A tyrosine on one helix of the target is the landmark of this binding site, set among small aliphatic and charged side chains, with loops containing glycine and proline nearby. The target is the glutamate mutase sigma subunit from Porphyromonas, or possibly one domain of it, and the binder is a helical minibinder of 94 residues. Every structure and binding outcome here is computed rather than measured.

Target sequence: MESKKTTTGKASDITIVIGVIGADAHAVGNKIIDYALNDAGYHVINLGVMVSQEQYIEAAIETNADAILVSSMYGQGEIDCQGLRDKCNEAGLKGIPLFAGGNLVVGKQKFEDVLERFKKMGFDYVYPPGTPIETTIADIDKTFGIKR

Starting binder: QDRILKFYRKVLKDIRDIIKELEELANNDEEDDDVKTLLSAFRYLERKFEKIIDSGEISEEDEDFAKEIKQDIEEMKEVIKDLKKKIKKEKKDQ

The predicted pose of the binder on its target:
């Protein structure tokens, strides 16, 4: 995988588009992620809730974003995320790191199975429910070569 | 500075109250994934606010965020009501 600019060493040079995909209206977790990423020094573009795939892509193009982080609640994430990698590729965002977290699937499922399906869809990082935000930040740091 | 720290302690109390409610939902033998996700997020807030209060160093960004979260805590009460209904329905269907 080719990531965009991994040699800067500064979080402030990295732009991340975030939001809650689909019809999910619960904003508080998204605001906490926004705050945590800003506190880590990243430049965050927060699209809010009920974000469409097209909105993530348009924002990423407009801002020259380095990554997209998708959040979901109520188990709708897998349905809403179908095709996002293909649309990114078609829009000129080939290889943009895609992160997914929150409550991605309905019902109790083995996370290994969820991870496999999301990886097949083209997501680079997929998190089980309850993953600490610090884990996600560490993965972003590693992806872009940020030293703390 | 004393007024700002008092405000932060007030917000921290609200965060802890939300965590307590989410923990109660989790302890009702439901490993609800929405509850897990929210609990993790609010525990991050708790750690962060404790750190800010302990350090006494409050940035403009920290203050703006604390004001925003204070307003959103009332929305969180509605989210918790919805989660309680969801879990109650799942118990009846089992």
């Amino acid at each position: 995988m080719e990531s965009k600019k991994t040699t800067t060493g500064k979080a402030s040079d990295i732009t991340i588009v975030i939001g809650v995909i689909g019809a999910d209206a619960h904003a508080v977790g998204n605001k906490i992620i926004d705050y945590a990423l800003n506190d880590a020094g990243y430049h965050v573009i927060n699209l809010g809730v009920m974000v469409s795939q097209e909105q993530y892509i348009e924002a990423a193009i407009e801002t020259n974003a380095d990554a997209i982080l998708v959040s979901s609640m109520y188990g709708q994430g897998e349905i809403d995320c179908q095709g996002l990698r293909d649309k990114c590729n078609e829009a000129g965002l080939k290889g943009i790191p895609l992160f997914a977290g929150g409550n991605l699937v309905v019902g109790k499922q083995k996370f290994e199975d969820v991870l496999e399906r999301f990886k097949k869809m083209g997501f680079d990082y997929v998190y089980p429910p309850g993953t600490p935000i610090e884990t996600t930040i560490a993965d972003i740091d590693k992806t872009f070569g940020i030293k703390r | 500075q004393d007024r700002i720290l008092k405000f932060y302690r007030k917000v921290l109390k609200d965060i802890r109250d939300i965590i307590k409610e989410l923990e109660e939902l989790a302890n009702n033998d439901e490993e609800d994934d929405d509850v897990k996700t929210l609990l993790s997020a609010f525990r991050y807030l708790e750690r962060k606010f404790e750190k800010i209060i302990d350090s006494g160093e409050i940035s403009e960004e920290d203050e703006d965020f604390a004001k925003e979260i204070k307003q959103d805590i009332e929305e969180m009460k509605e989210v918790i009501k919805d989660l309680k209904k969801k879990i109650k329905k799942e118990k009846k269907d089992q």

Each mutant is built on the best design so far, called the baseline, and compared with it. Residues belong to the binder unless marked as the target's.

Q: Does R47H+K48F+V79I improve predicted binding?

A: No, it makes it worse. On helix 2, R47 and K48 form salt bridges with target E134 and D39. H47 has no stable contact, and F48 keeps only the packing against target Y35. On helix 3, I79 just grazes target H26, which V79 rests against. Losing both charge pairs is a likely cost.

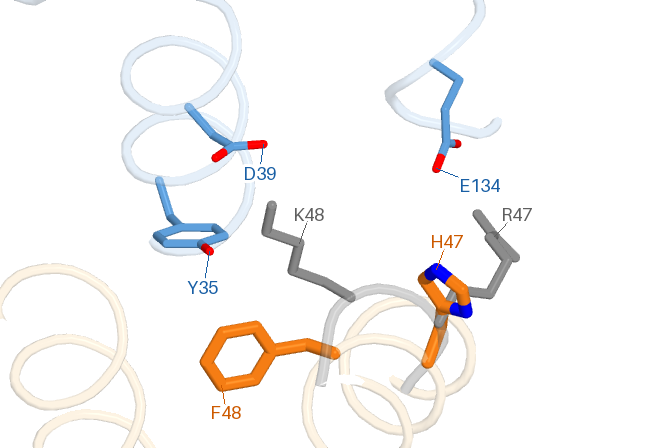
K48F and R47H with target Y35, D39 and E134; in close-ups, old side chains are gray, new ones orange and target residues blue. Only one of the repeated predictions is pictured each time, with dashes for its possible hydrogen bonds; the discussion ignores those that don't recur across predictions.

Q: Is D34I+S40F+D62Y expected to enhance or reduce affinity?

A: It is expected to reduce it sharply, and no reliable complex emerges. In the baseline, D34 on helix 2 hydrogen-bonds to target N103 and the backbone of target Y74, while S40 bonds to the backbone of target G130 and T131. Hydrophobic side chains cannot make these bonds. The mutant also replaces D62, which bonds to target Y35, so the blame cannot be divided.

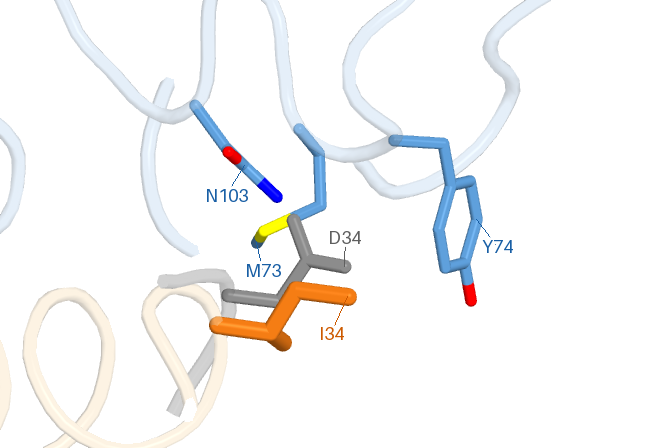
D34I with target M73, Y74 and N103.

Q: Y44A+D82S+L83E: good idea or bad idea for binding?

A: Bad idea; predicted binding drops steeply, with no dependable binding mode. Y44 on helix 2 lies against target I32, Y35, A36, I133 and E134, a surface alanine is too small to cover. D82 and L83 on helix 3 hardly reach the target, making the missing ring the main suspect.

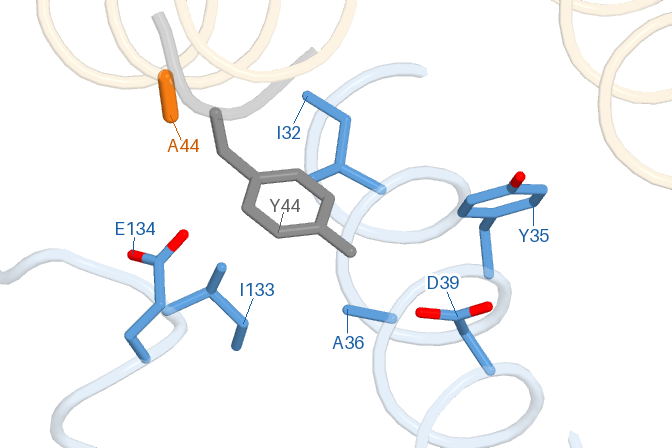
Y44A with target I32, Y35, A36, D39, I133 and E134.

Q: Can E31D+E57T+F65L out-bind the baseline?

A: No, it is predicted to tie, and the baseline stays. The shorter loop residue D31 still touches target K108 but loses the backbone hydrogen bond of E31. Position 57, also in a loop, has no lasting contact either way. On helix 3, L65 meets target Y35 as F65 does, suggesting that an aromatic ring is optional there.

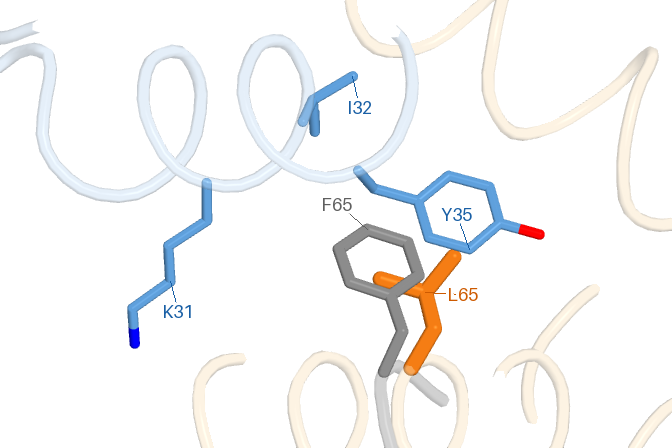
F65L with target K31, I32 and Y35.

Q: Does K48G+F65Q+K86I improve predicted binding?

A: No, it makes it much worse, and the binder cannot be placed with confidence. K48 and F65 both lean on target Y35, whereas K86 only brushes target Y74. Glycine removes the salt bridge to target D39 and may loosen helix 2, while glutamine offers the tyrosine a more polar neighbor.

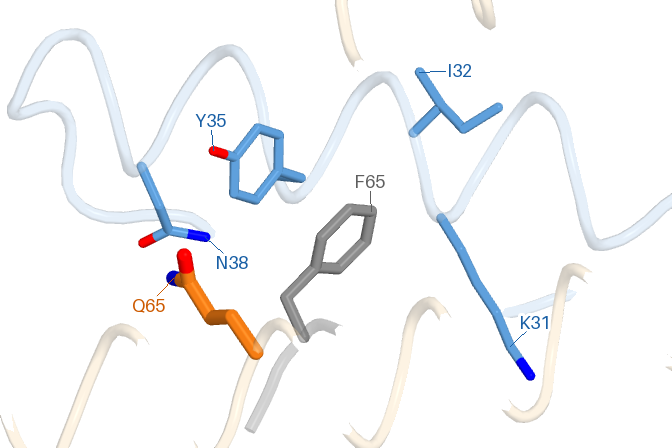
F65Q with target K31, I32, Y35 and N38.

Q: Is E31N+I69V+L83H expected to enhance or reduce affinity?

A: It is expected to reduce it. N31 loses the backbone hydrogen bond and most of the contact with target K108, and H83 gives up a faint touch on target Y74. On helix 3, V69 meets target Y35, where I69 skims target I32. Meanwhile Y44 slips off both of those residues, which may matter more than the new contact.

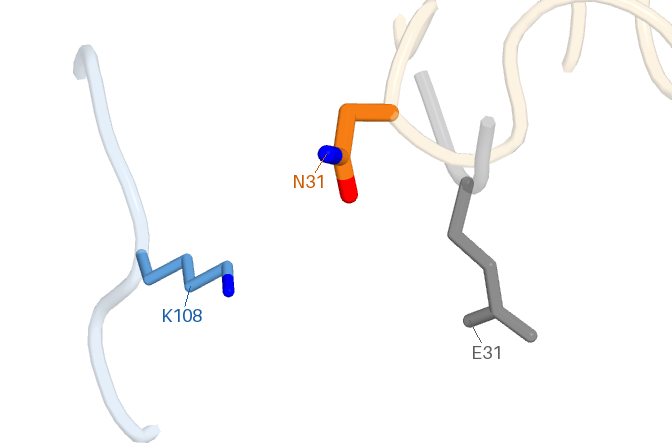
E31N with target K108.

Q: E31D+S40R+R47Y: good idea or bad idea for binding?

A: Bad idea; predicted binding falls heavily, leaving no trustworthy complex. E31D has already appeared in a neutral mutant, so suspicion falls on the other two. Arginine may crowd the target's G130 and T131 backbone, where serine fits closely, and Y47 cannot form the salt bridge to target E134.

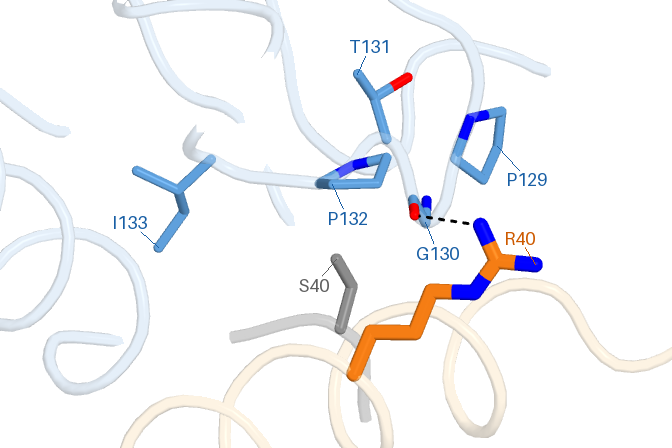
S40R with target P129, G130, T131, P132 and I133.

Q: Can M76Q out-bind the baseline?

A: No, it is predicted to fall far short. Both side chains sit against target V28 from helix 3, so the contacts alone do not explain the loss. A polar amide may suit valine less well than methionine does, or it may disturb the binder's own packing.

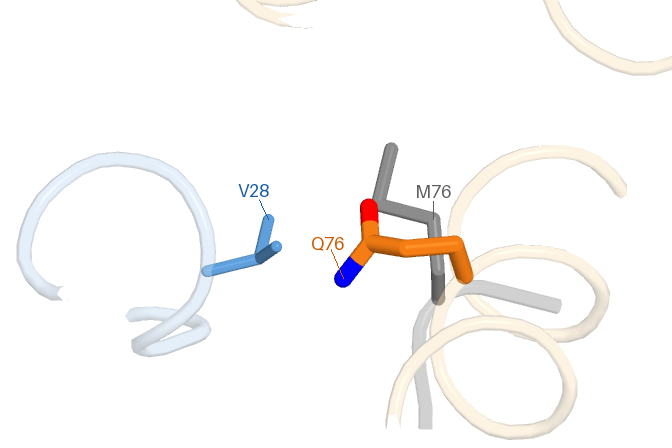
M76Q with target V28.

Q: Does D34E+T37A+D72K improve predicted binding?

A: No, it makes it much worse. The longer E34 bonds to target H26 and abandons target M73, Y74 and N103, while A37 keeps the threonine's contact with target M73. On helix 3, K72 replaces a salt bridge to target K31 with a like charge and no longer engages it. Both aspartates plausibly matter, one for its length and the other for its charge.

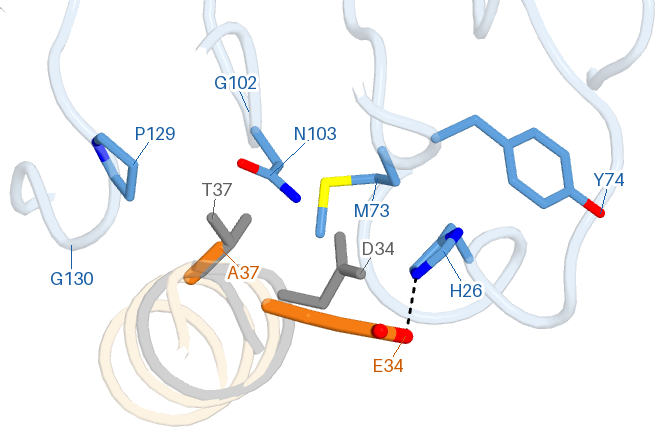
D34E and T37A with target H26, M73, Y74, G102, N103, P129 and G130.

Q: Is S40H+A41F+D72Y expected to enhance or reduce affinity?

A: It is expected to reduce it greatly. On helix 2, F41 extends the alanine's contact with target I32 to target G29, I33 and I133. However, H40 keeps the bond to target G130 but not T131, and Y72 trades the salt bridge with target K31 for a bond to its backbone. D33, D34 and K36 also lose packing against the target's loops, so the added bulk may displace the helix.

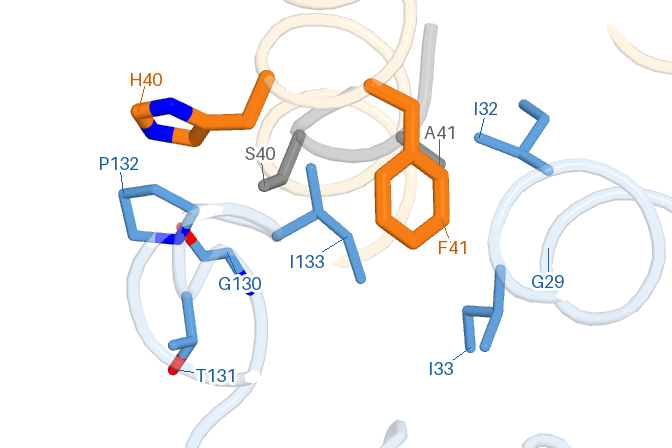
S40H and A41F with target G29, I32, I33, G130, T131, P132 and I133.

Q: K36E+T37Q+R47H: good idea or bad idea for binding?

A: Bad idea; predicted binding drops. All three sit on helix 2. E36 leaves target P129, which the lysine lies against, and Q37 moves from target M73 to G102. H47 again fails to pair with target E134, consistent with a need for arginine's reach and charge.

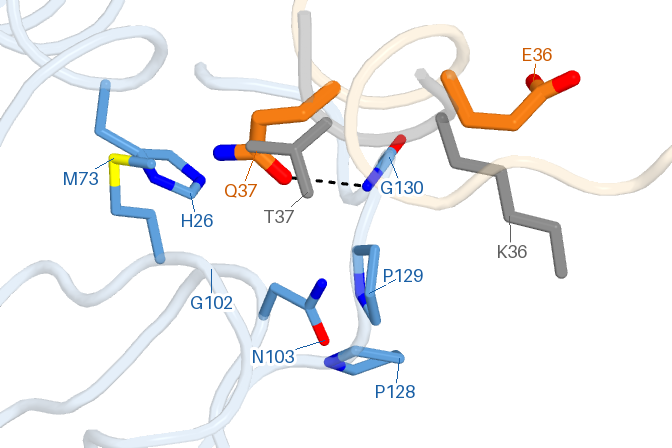
T37Q and K36E with target H26, M73, G102, N103, P128, P129 and G130.

Q: Can Y44W out-bind the baseline?

A: Yes, it is predicted to, and it becomes the new baseline. Tryptophan keeps the tyrosine's contacts with target I32, Y35, A36, I133 and E134 and also reaches target D39. K48 settles against that aspartate too, although T37 loses its contact with target M73. The gain belongs to this single substitution, probably because the larger ring covers the mostly hydrophobic patch more fully.

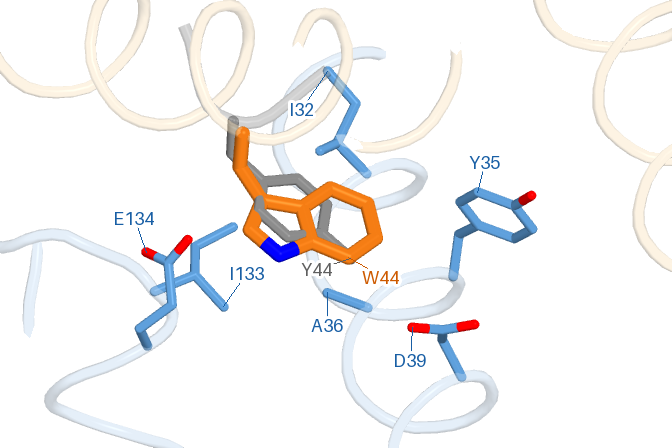
Y44W with target I32, Y35, A36, D39, I133 and E134.

Q: Does D34E+W44R+F65L improve predicted binding?

A: No, it makes it much worse, and no convincing complex forms. Arginine might seem suited to target D39 and E134, but it puts a charge where W44 covers target I32, A36 and I133. D34E also lengthens the side chain that bonds to the target's loops. F65L, previously part of a tie, is the least likely culprit.

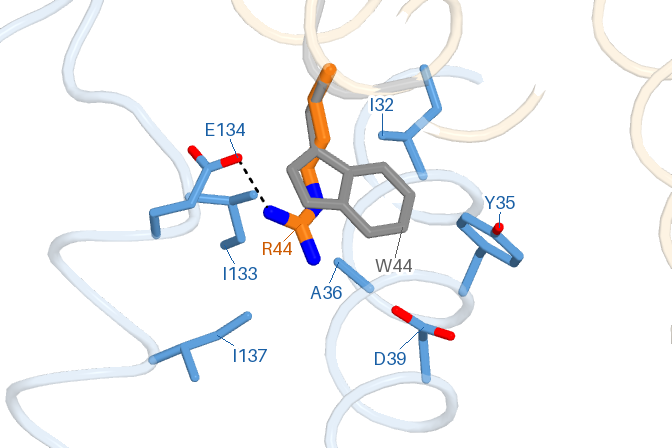
W44R with target I32, Y35, A36, D39, I133, E134 and I137.

Q: Is D33T+E61V+I69V expected to enhance or reduce affinity?

A: It is expected to reduce it. On helix 2, T33 stays against target P129 and turns the aspartate's packing on target N103 into a hydrogen bond, but neighboring D34 loses its hold on target Y74. On helix 3, V61 and V69 give up faint contacts with target N38 and I32. No single cause stands out.

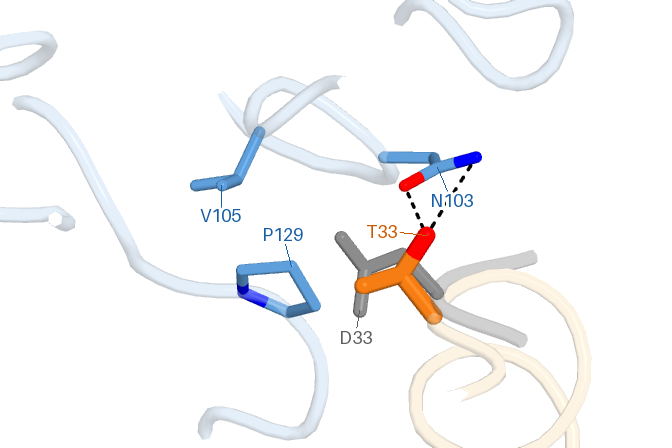
D33T with target N103, V105 and P129.

Q: T37V+A41L+E68Q: good idea or bad idea for binding?

A: Good idea; predicted affinity rises, and this mutant becomes the baseline. V37 sits against target G102 and P129, which T37 only brushes, and L41 spreads from target I32 to G29 and I33. Position 68 on helix 3 has no stable contact before or after. Better nonpolar filling along helix 2 is the likely explanation, though no substitution is tested alone.

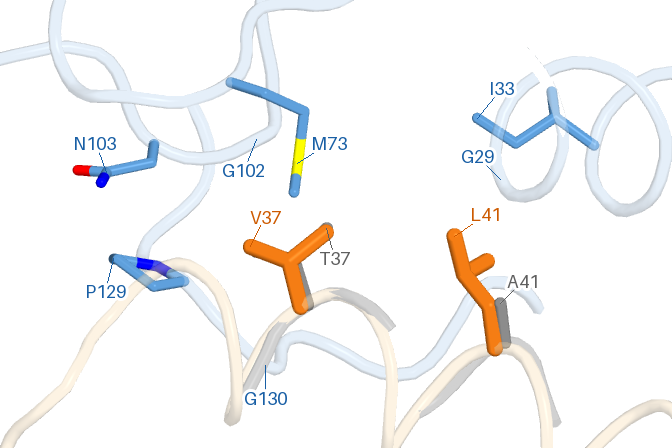
T37V and A41L with target G29, I33, M73, G102, N103, P129 and G130.

Q: Can K13A+D33G+L38Y out-bind the baseline?

A: Yes, it is predicted to, and all three substitutions are kept. Position 13 on helix 1 has no steady contact either way. G33 loses a salt bridge to target K108 and most of its contact with target N103 and P129, while Y38 rests on target M73 as the leucine does. D72 gains a hydrogen bond to target Y35, but D34 lets go of target Y74. These contacts do not readily explain the gain.

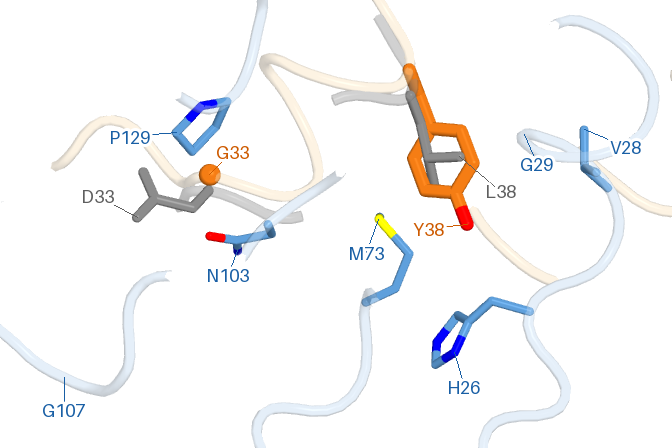
D33G and L38Y with target H26, V28, G29, M73, N103, G107 and P129.

The best design overall carries K13A+D33G+T37V+L38Y+A41L+Y44W+E68Q. It has a confidently modelled interface and is predicted to bind far better than the starting binder.

Final binder: QDRILKFYRKVLADIRDIIKELEELANNDEEDGDVKVYLSLFRWLERKFEKIIDSGEISEEDEDFAKQIKQDIEEMKEVIKDLKKKIKKEKKDQ

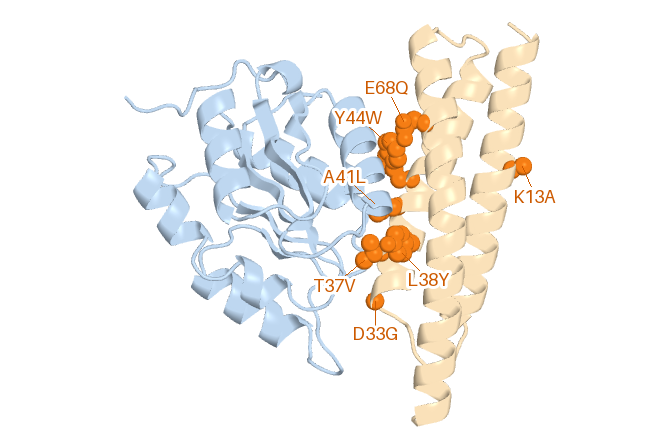
The whole final complex, with the target pale blue, the binder pale orange and side chains that differ from the start shown as orange spheres.

The predictions favor a hydrophobic face on helix 2, anchored by a large aromatic at 44, with tryptophan preferred to tyrosine beside target Y35, A36 and I133. L41, F42 and L45 surround target I32, while V37 and Y38 cover target M73. On helix 3, phenylalanine or leucine at 65 suits target Y35, and methionine is preferred to glutamine at 76.

Around this core, the predictions favor short polar side chains facing the target's loops: D34 for target N103, and S40 for the backbone of target G130 and T131. They also favor complementary charges, with R47 facing target E134, K48 facing target D39, and D72 and E75 facing target K31.

The changes to avoid are a small or charged residue at 44, a longer or bulkier one at 34 or 40, and removal of the salt bridges at 47, 48 and 72. Each appears only in mutants predicted to bind worse, although always alongside other substitutions.